# Changes to an antibody Fv designed against a TrbM/KikA/MpfK family conjugal transfer protein

Target sequence: PCKTLACMVAKSGGEFGSVGDSDCSGSIADFFNIGKKNKHGFLPKHTADARKEFLRECSGAEQNTAAVSRVISMFGRIRKD

Starting Fv, numbered sequentially along each chain: VH: EVQLQQSGPVLVKPGASVKISCKASGYTFTDDNMHWVRQSNGKSLEWIGRIDPKNGKTSYKHNFKDKASLTVDKSSSTAYMELHSLTSEDSAVYYCARWFLSYWGQGTTLTVSS VL: QAVVTQESALTTSPGETVTLTCRSSTGAVPYLRITNWVQEKPDHLFTGLIAGTLFLLPGVPARFSGSLIGDKAALTITGAQTEDEAIYFCALLYKKYVVFGGGTKLTVL

Co-folded model of the target and the binder:
């Protein structure tokens, strides 16, 4: 979870494919693989909540609330394949 | 606990080659790239390159492409850097580092002296 | 090839707030780069502080924070302490390579 948070913060800065691409690609996939849906389709709000809980599993997340909020604001509701 | 234990100090003559080791413990070795960095006598840090331990794929800074060769041994969780055609300008402390350069080995002092 | 610039030296006093900056010659830091901050203390002791520009590493004192100020990455120490006397390097992780800044020697008097 900590590596995923650091990688998603880097992604929030714009370009995803930097030198850290091979360092981050798996961690970024882990974040976006979290999704919630029901019979009516994708649930953006529930997805954002689940992704936020995942990032909060990082032992440093309490010291990094601004970073968590930024990542969830930008990517928490996004459906990605 | 994550640890990166490097091999001991090395003294060699110009023209020699050396191989520095970095033994990893406390994490799954193949989950993260290993970076190599040097520092010459209190000067700035220079990134040498990195290796993906899953597949052995490497990237090097241009000026180190012919100087350094990075390898891994998955069975021993050890990364290696071989340095070639050494000159006195290669005298430095060499480090391995992982996780966005957050966790560093203790350093290996290389002295190239005639 | 990119050049990463830091202040060569800064002096502060215990309790003061000090900000170290990190700038790339190839453009603004905020939109492209993983910026990491590393502390070097005597006997070659390197410790990571900040990853991904903003992420405070576990175990690092809360007085350290990372940010973006204009086109630069920044490391701020809020309430500097005497043990914070050290050399601070930033590293910008580019697509194919990593570039370190020259380091900032912080003196706390």
């Amino acid at each position: 979870p900590c590596k995923t948070l650091a990688c998603m913060v880097a992604k929030s800065g714009g370009e995803f494919g930097s030198v850290g691409d091979s360092d981050c690609s798996g961690s970024i996939a882990d974040f976006f693989n979290i999704g919630k849906k029901n019979k009516h389709g994708f649930l953006p709000k529930h997805t954002a909540d689940a992704r936020k809980e995942f990032l909060r599993e990082c032992s440093g997340a309490e010291q990094n609330t601004a970073a968590v909020s930024r990542v969830i604001s930008m990517f928490g509701r996004i459906r990605k394949d | 606990e994550v640890q990166l234990q490097q091999s001991g100090p090395v003294l060699v003559k110009p023209g020699a080659s050396v191989k520095i080791s970095c033994k990893a413990s406390g994490y799954t070795f193949t989950d993260d790239n290993m970076h190599w960095v040097r520092q010459s006598n209190g000067k700035s840090l220079e990134w040498i390159g990195r290796i993906d331990p899953k597949n052995g794929k490497t990237s090097y800074k241009h000026n180190f492409k012919d100087k350094a060769s990075l390898t891994v041994d998955k069975s021993s969780s050890t990364a290696y850097m071989e340095l070639h055609s050494l000159t006195s300008e290669d005298s430095a402390v060499y480090y391995c580092a992982r996780w966005f350069l957050s966790y560093w080995g203790q350093g290996t002092t290389l002295t190239v002296s005639s | 090839q990119a050049v990463v610039t830091q202040e060569s030296a800064l002096t502060t006093s215990p309790g003061e707030t000090v900000t170290l900056t990190c700038r790339s010659s190839t453009g603004a830091v905020p939109y492209l780069r993983i910026t990491n901050w590393v502390q070097e203390k005597p006997d070659h002791l390197f410790t990571g502080l900040i990853a991904g520009t903003l992420f405070l590493l576990p175990g690092v004192p809360a007085r350290f924070s990372g940010s973006l100020i204009g086109d630069k990455a920044a490391l701020t120490i809020t309430g500097a302490q005497t043990e914070d006397e050290a050399i601070y390097f930033c590293a910008l992780l580019y697509k194919k390579y990593v570039v370190f800044g020259g380091g900032t020697k912080l003196t706390v008097l």

All structures and binding outcomes described here are computed, and none has been measured.

## 1. VL 32, 54 and 55

Changing VL L to I at position 32, L to Q at 54 and F to R at 55 produces far weaker predicted binding. In CDR-L2, L54 and F55 cover helical target residues L5, A6 and V9, while L32 forms a backbone hydrogen bond with target G13. The variant cannot be placed reliably and is dropped. Polar side chains plausibly suit this nonpolar patch poorly.

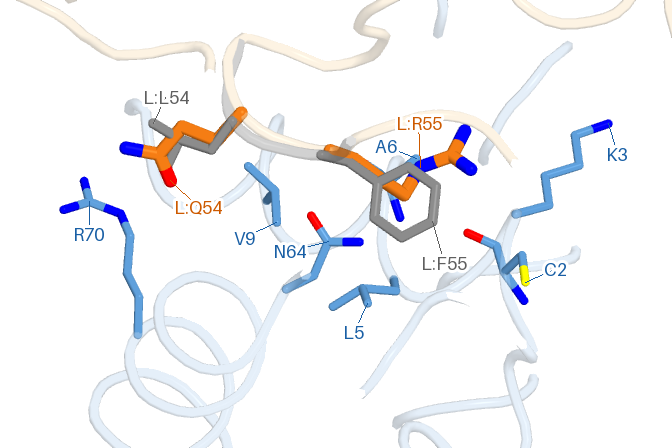
VL F to R at 55 and L to Q at 54, overlaid on the earlier pose near target L5, A6 and V9, with old side chains gray, new ones orange and target residues blue. In every panel, a dashed line is a polar contact in that particular model; some don't hold up in repeat predictions, and the text doesn't count them.

## 2. VL 31, 33 and 93

Our model suggests that changing VL Y to S at position 31, R to Q at 33 and L to W at 93 enhances recognition of the target. Positions 31 and 33 lose their contacts, including a salt bridge to target E15. However, W93 rests against target V19 and D23, where leucine only grazed the surface. VH R50 and F100 also gain hydrogen bonds to target S22 and D23, respectively. The larger ring may outweigh the lost ion pair, and this variant becomes the running best.

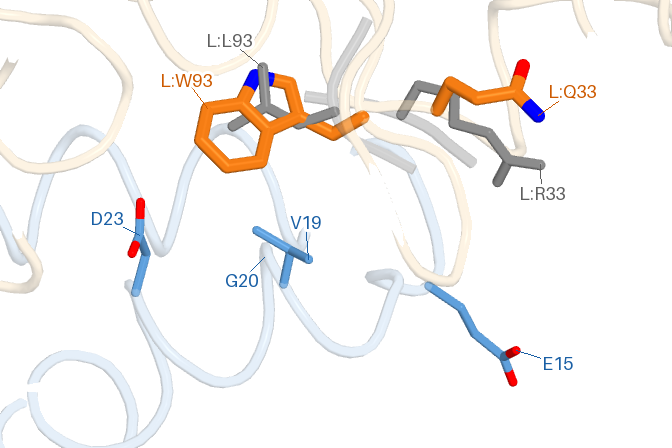
VL R to Q at 33 and L to W at 93, with target E15, V19 and D23.

## 3. VL 52, 54, 55 and 56

When VL G to L at position 52, L to I at 54, F to L at 55 and L to N at 56 are introduced, predicted binding declines. G52 lies just off target A6, V9 and A10, so leucine may crowd the helix, while position 55 loses its ring. No dependable pose confirms either explanation, and the changes are discarded.

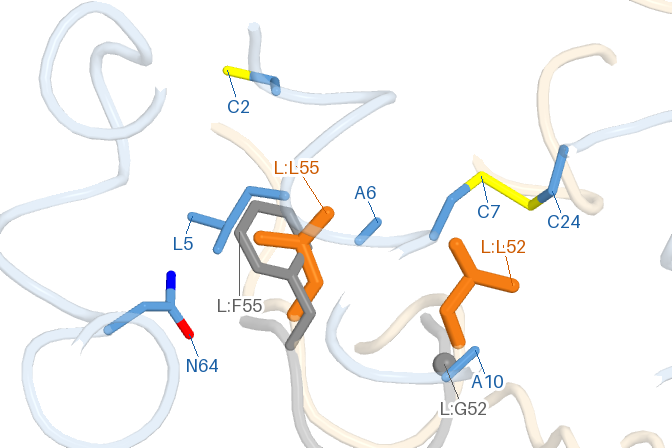
VL F to L at 55 and G to L at 52, overlaid on the earlier pose near target L5, A6 and A10.

## 4. VH 31 and VL 54, 55 and 56

With VH D to P at position 31 and VL L to S at 54, F to I at 55 and L to F at 56, the binder appears in the model to underperform the running best. The backbone of VH D31 hydrogen-bonds to target K3, and proline could distort it. The VL changes reshape the surface meeting target L5, A6, V9 and Q63. The resulting pose is uncertain, and nothing is retained.

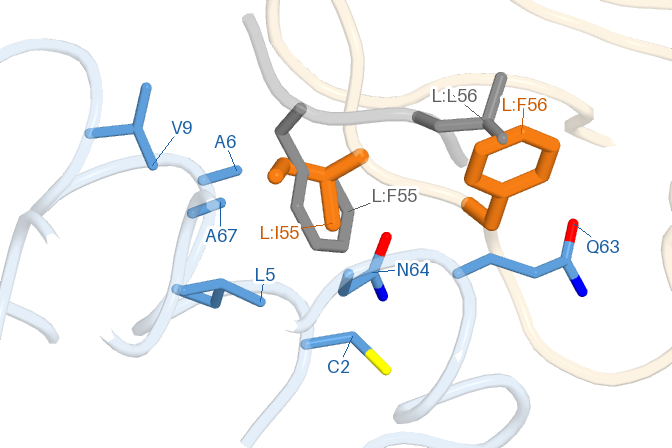
VL F to I at 55 and L to F at 56, with target L5, A6, Q63 and N64.

## 5. VH 32 and VL 55, 57 and 93

The variant with VH D to N at position 32 and VL F to Y at 55, L to I at 57 and W to L at 93 is predicted to lose much affinity. Asparagine lacks the charge that pairs VH D32 with target K3, and VL 93 gives up the ring covering target V19 and D23. Either loss could matter, but the complex is too uncertain to tell. The running best stands.

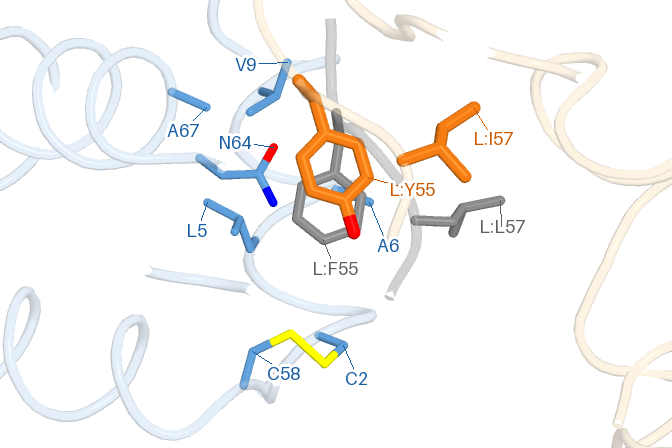
VL F to Y at 55 and L to I at 57, with target L5, A6 and N64.

## 6. VH 99 and VL 31, 56 and 95

Once VH W to Y at position 99 and VL S to V at 31, L to Y at 56 and K to G at 95 are made, binding is expected to decrease. VH W99 lies against target K3 and A6, and the backbone of VL K95 bonds to target S18. Glycine might loosen that part of CDR-L3, although no trustworthy pose emerges to show it. The variant is set aside.

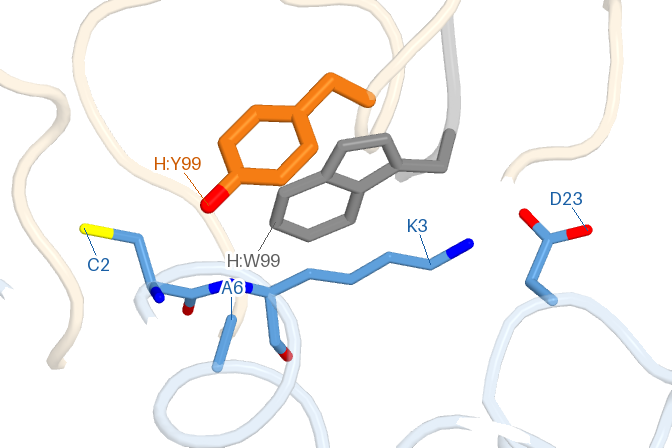
VH W to Y at 99, with target C2, K3 and A6.

## 7. VH 32 and 100 and VL 55

Combining VH D to N at position 32 and F to L at 100 with VL F to Y at 55 produces far weaker predicted binding. VH F100 covers target A6, C7, A10 and C24, which leucine may do less well. The charge facing target K3 is again removed. The pose is unresolved, and the changes, two of them shared with step 5, are dropped.

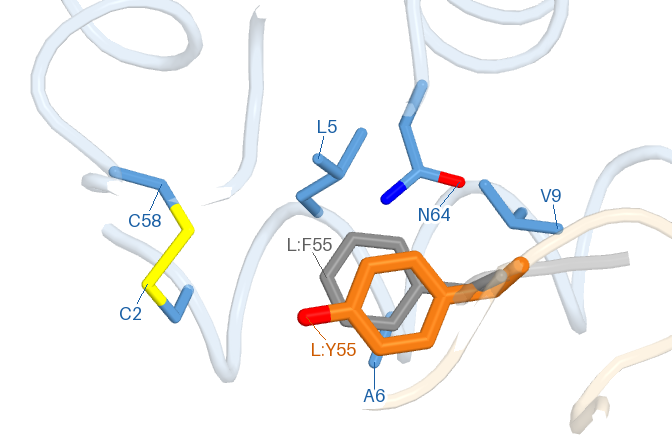
VL F to Y at 55, with target L5, A6 and N64.

## 8. VH 100 and VL 51, 94 and 97

Our model suggests that VH F to M at position 100, with VL A to M at 51, Y to F at 94 and Y to H at 97, scarcely affects recognition. M100 leaves target A6, C7, A10 and C24 but keeps the backbone bond to target D23. Neighbouring VH W99 gains contact with target C7 and D23, perhaps compensating. The three VL positions are peripheral before and after. The running best is unchanged.

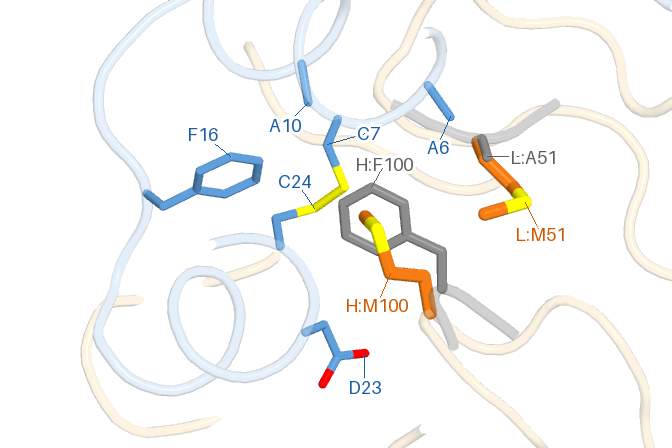
VH F to M at 100 and VL A to M at 51, with target A6, D23 and C24.

## 9. VL 93

When VL W to V at position 93 is introduced alone, predicted binding declines. Valine still reaches target V19 but not D23, and the pose shifts. Hydrogen bonds from VH N33 and R50 to target S22, and from VH H35 to target D23, disappear. The tryptophan therefore seems to hold the target where VH can bond to it, and it is kept.

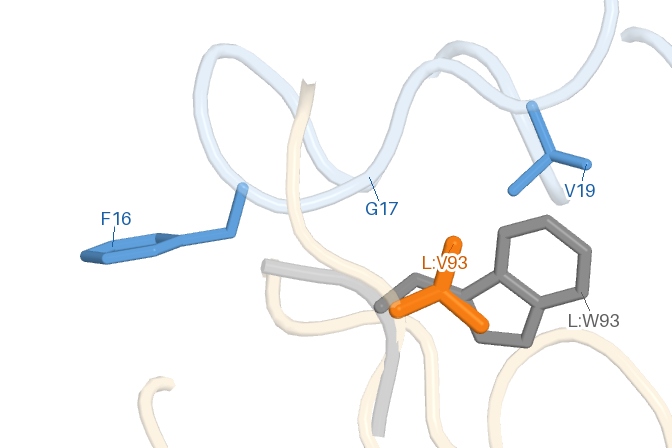
VL W to V at 93, with the old binder overlaid on the new pose near target F16, G17 and V19.

## 10. VH 100 and VL 55 and 56

With VH F to H at position 100 and VL F to N at 55 and L to Q at 56, the modelled binder falls far short of the running best. All three changes put polar groups in place of hydrophobic ones, two of them facing target A6. Burying such groups without partners is generally costly, which may explain why no convincing pose is found. None is kept.

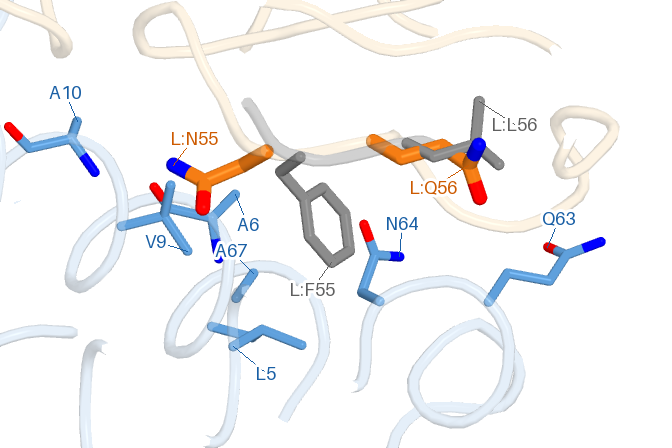
VL F to N at 55 and L to Q at 56, overlaid on the earlier pose near target L5, A6, Q63 and N64.

## 11. VH 50 and 99

The variant with VH R to H at position 50 and W to F at 99 is predicted to gain affinity. H50 trades arginine's hydrogen bond to target S22 for one to target D23 and leans on target V19. F99 keeps target K3 and A6 and adds C2, although VH F100 loses its backbone bond to target D23. The more compact side chains may fit better, and the pair enters the running best.

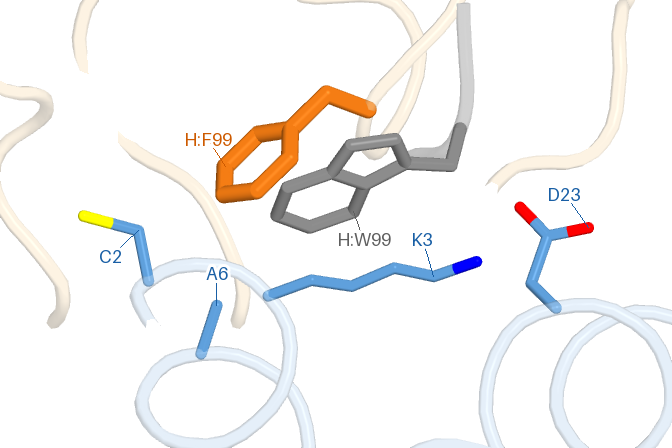
VH W to F at 99, with target C2, K3 and A6.

## 12. VL 33, 56 and 98

Once VL Q to R at position 33, L to I at 56 and V to Q at 98 are made, binding is expected to decrease sharply. By now Q33 hydrogen-bonds to the backbone of target G13 and G14 and touches F16, whereas arginine merely brushes target S18 and does not recover its salt bridge. I56 loses target Q63, and Q98 loses a slight contact with target V19. Contacts of VH D32, N33 and W47 also lapse, apparently outweighing gains at VL I34 and F55. The variant is rejected.

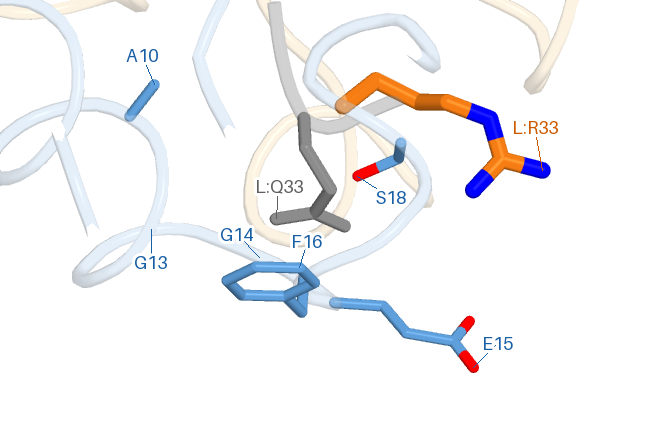
VL Q to R at 33, with target G13, G14, F16 and S18.

## 13. VL 29, 57, 94 and 97

Changing VL V to G at position 29, L to I at 57, Y to T at 94 and Y to S at 97 produces tighter predicted binding. None of these residues makes more than a glancing contact, so the effect is probably indirect. VL I34 gains target loop residues G14 and E15, and VL L54 moves from target V9 to R70. All four changes are carried forward.

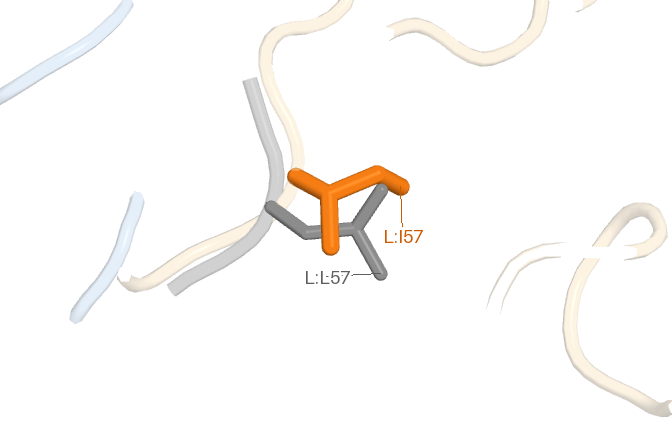
VL L to I at 57, with no target residue near enough to draw.

## 14. VH 99 and 100 and VL 54 and 56

Our model suggests that VH F to L at position 99 and F to V at 100, with VL L to W at 54 and L to N at 56, greatly hinders recognition. L99 loses target C2, K3 and A6, and V100 moves from target A6, C7 and C24 to K3 and D23. W54 turns toward target V9 and G13, while N56 preserves leucine's contacts. VH D32 now approaches the like charge of target D23. A rearranged CDR-H3 is a plausible cause, and the running best stands.

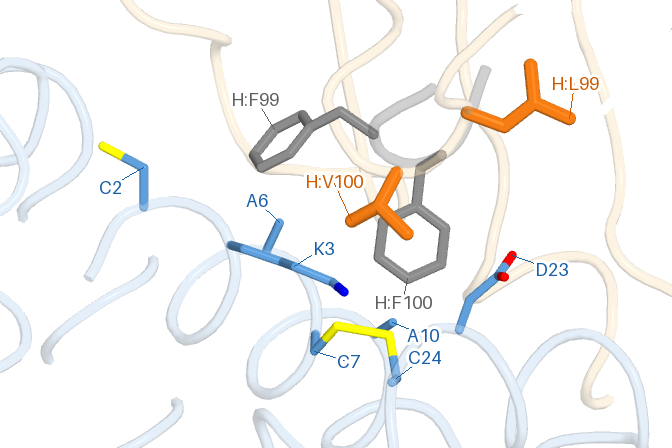
VH F to V at 100 and F to L at 99, with target C2, K3, A6 and C24.

## 15. VH 57

When VH K to E at position 57 is introduced, predicted binding holds about steady. Neither side chain engages the target consistently, which probably explains why reversing the charge matters so little. Lysine stays.

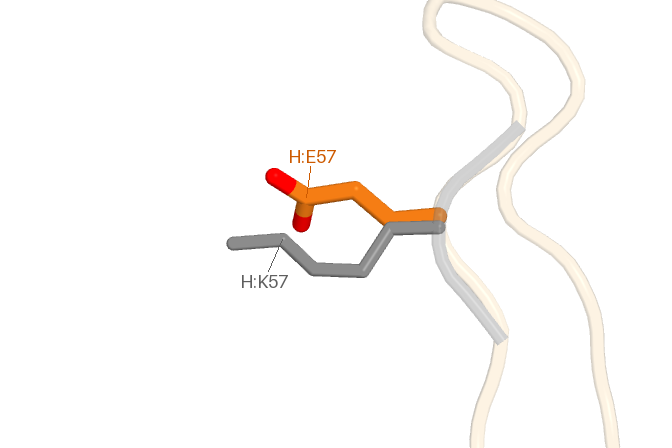
VH K to E at 57, with no target residue near enough to draw.

## 16. VL 55

With VL F to Y at position 55, the modelled binder roughly matches the running best. Both rings cover target L5, A6, V9 and N64. VL I34 gains a backbone bond with target E15, while VL L56 loses contact with target Q63. This tolerance shifts suspicion in steps 5 and 7 toward their other shared change, D to N at VH 32, although the background differs. Phenylalanine is retained.

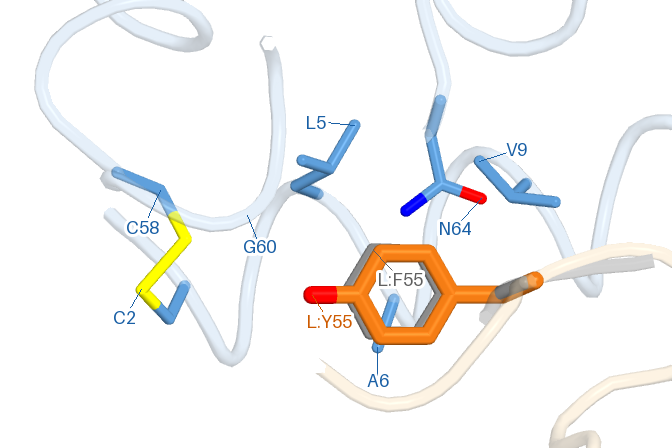
VL F to Y at 55, with target L5, A6, V9 and N64.

## 17. VH 100

The variant with VH F to M at position 100 is predicted to gain affinity. Methionine keeps target C24 but gives up A6 and C7. The shifts at VL I34 and L56 repeat those of step 16, which brought no gain, so the contacts do not explain the improvement. Neutral within the combination of step 8, methionine helps alone in this background and is adopted.

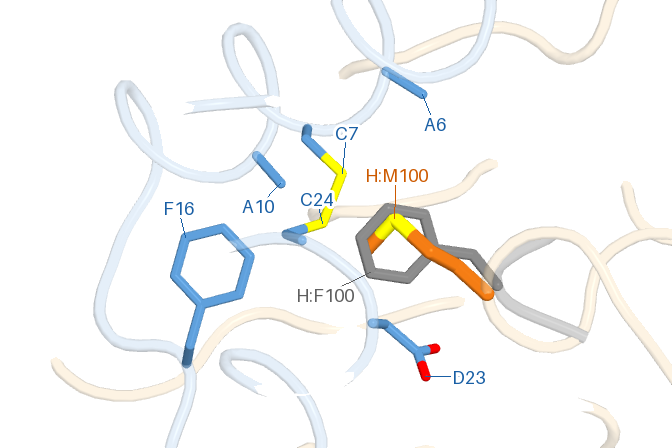
VH F to M at 100, with target A6, C7 and C24.

## What the predictions favor

The best design combines steps 2, 11, 13 and 17. It is predicted to bind far better than the start, with a confidently modelled interface.

Final Fv: VH: EVQLQQSGPVLVKPGASVKISCKASGYTFTDDNMHWVRQSNGKSLEWIGHIDPKNGKTSYKHNFKDKASLTVDKSSSTAYMELHSLTSEDSAVYYCARFMLSYWGQGTTLTVSS VL: QAVVTQESALTTSPGETVTLTCRSSTGAGPSLQITNWVQEKPDHLFTGLIAGTLFLIPGVPARFSGSLIGDKAALTITGAQTEDEAIYFCALWTKKSVVFGGGTKLTVL

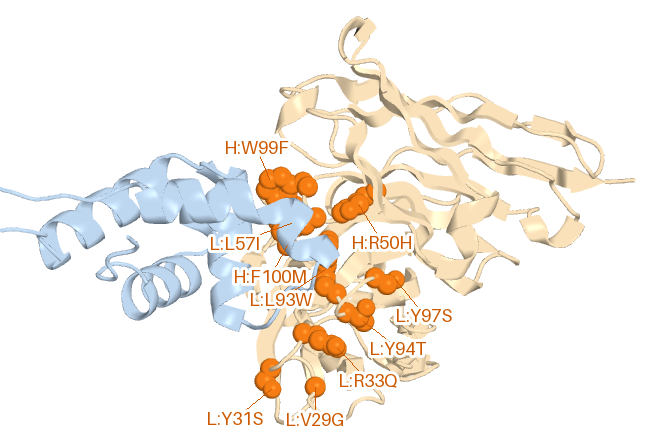
The final complex, with the target pale blue, the binder pale orange and side chains that differ from the start as orange spheres.

The predictions favor aromatic cover for the target's first helix, with phenylalanine at VH 99 against target C2, K3 and A6, and phenylalanine or tyrosine at VL 55 against target L5, A6 and V9. Methionine suits VH 100 beside target C24, and an acid at VH 32 appears useful opposite target K3.

Around target V19, S22 and D23, the best-supported requirement is a large ring at VL 93, which seems to position hydrogen bonds from VH N33 and H35. VH H50 adds contact with target V19. Backbone bonds from VL L32, I34, L56 and K95 secure target E15, N64 and S18.

The models discourage shrinking VL 93. Removing the ring at VH 99 or VL 55, neutralizing VH 32, enlarging VL 52 and restoring arginine at VL 33 also look best avoided, though these warnings rest on combined changes.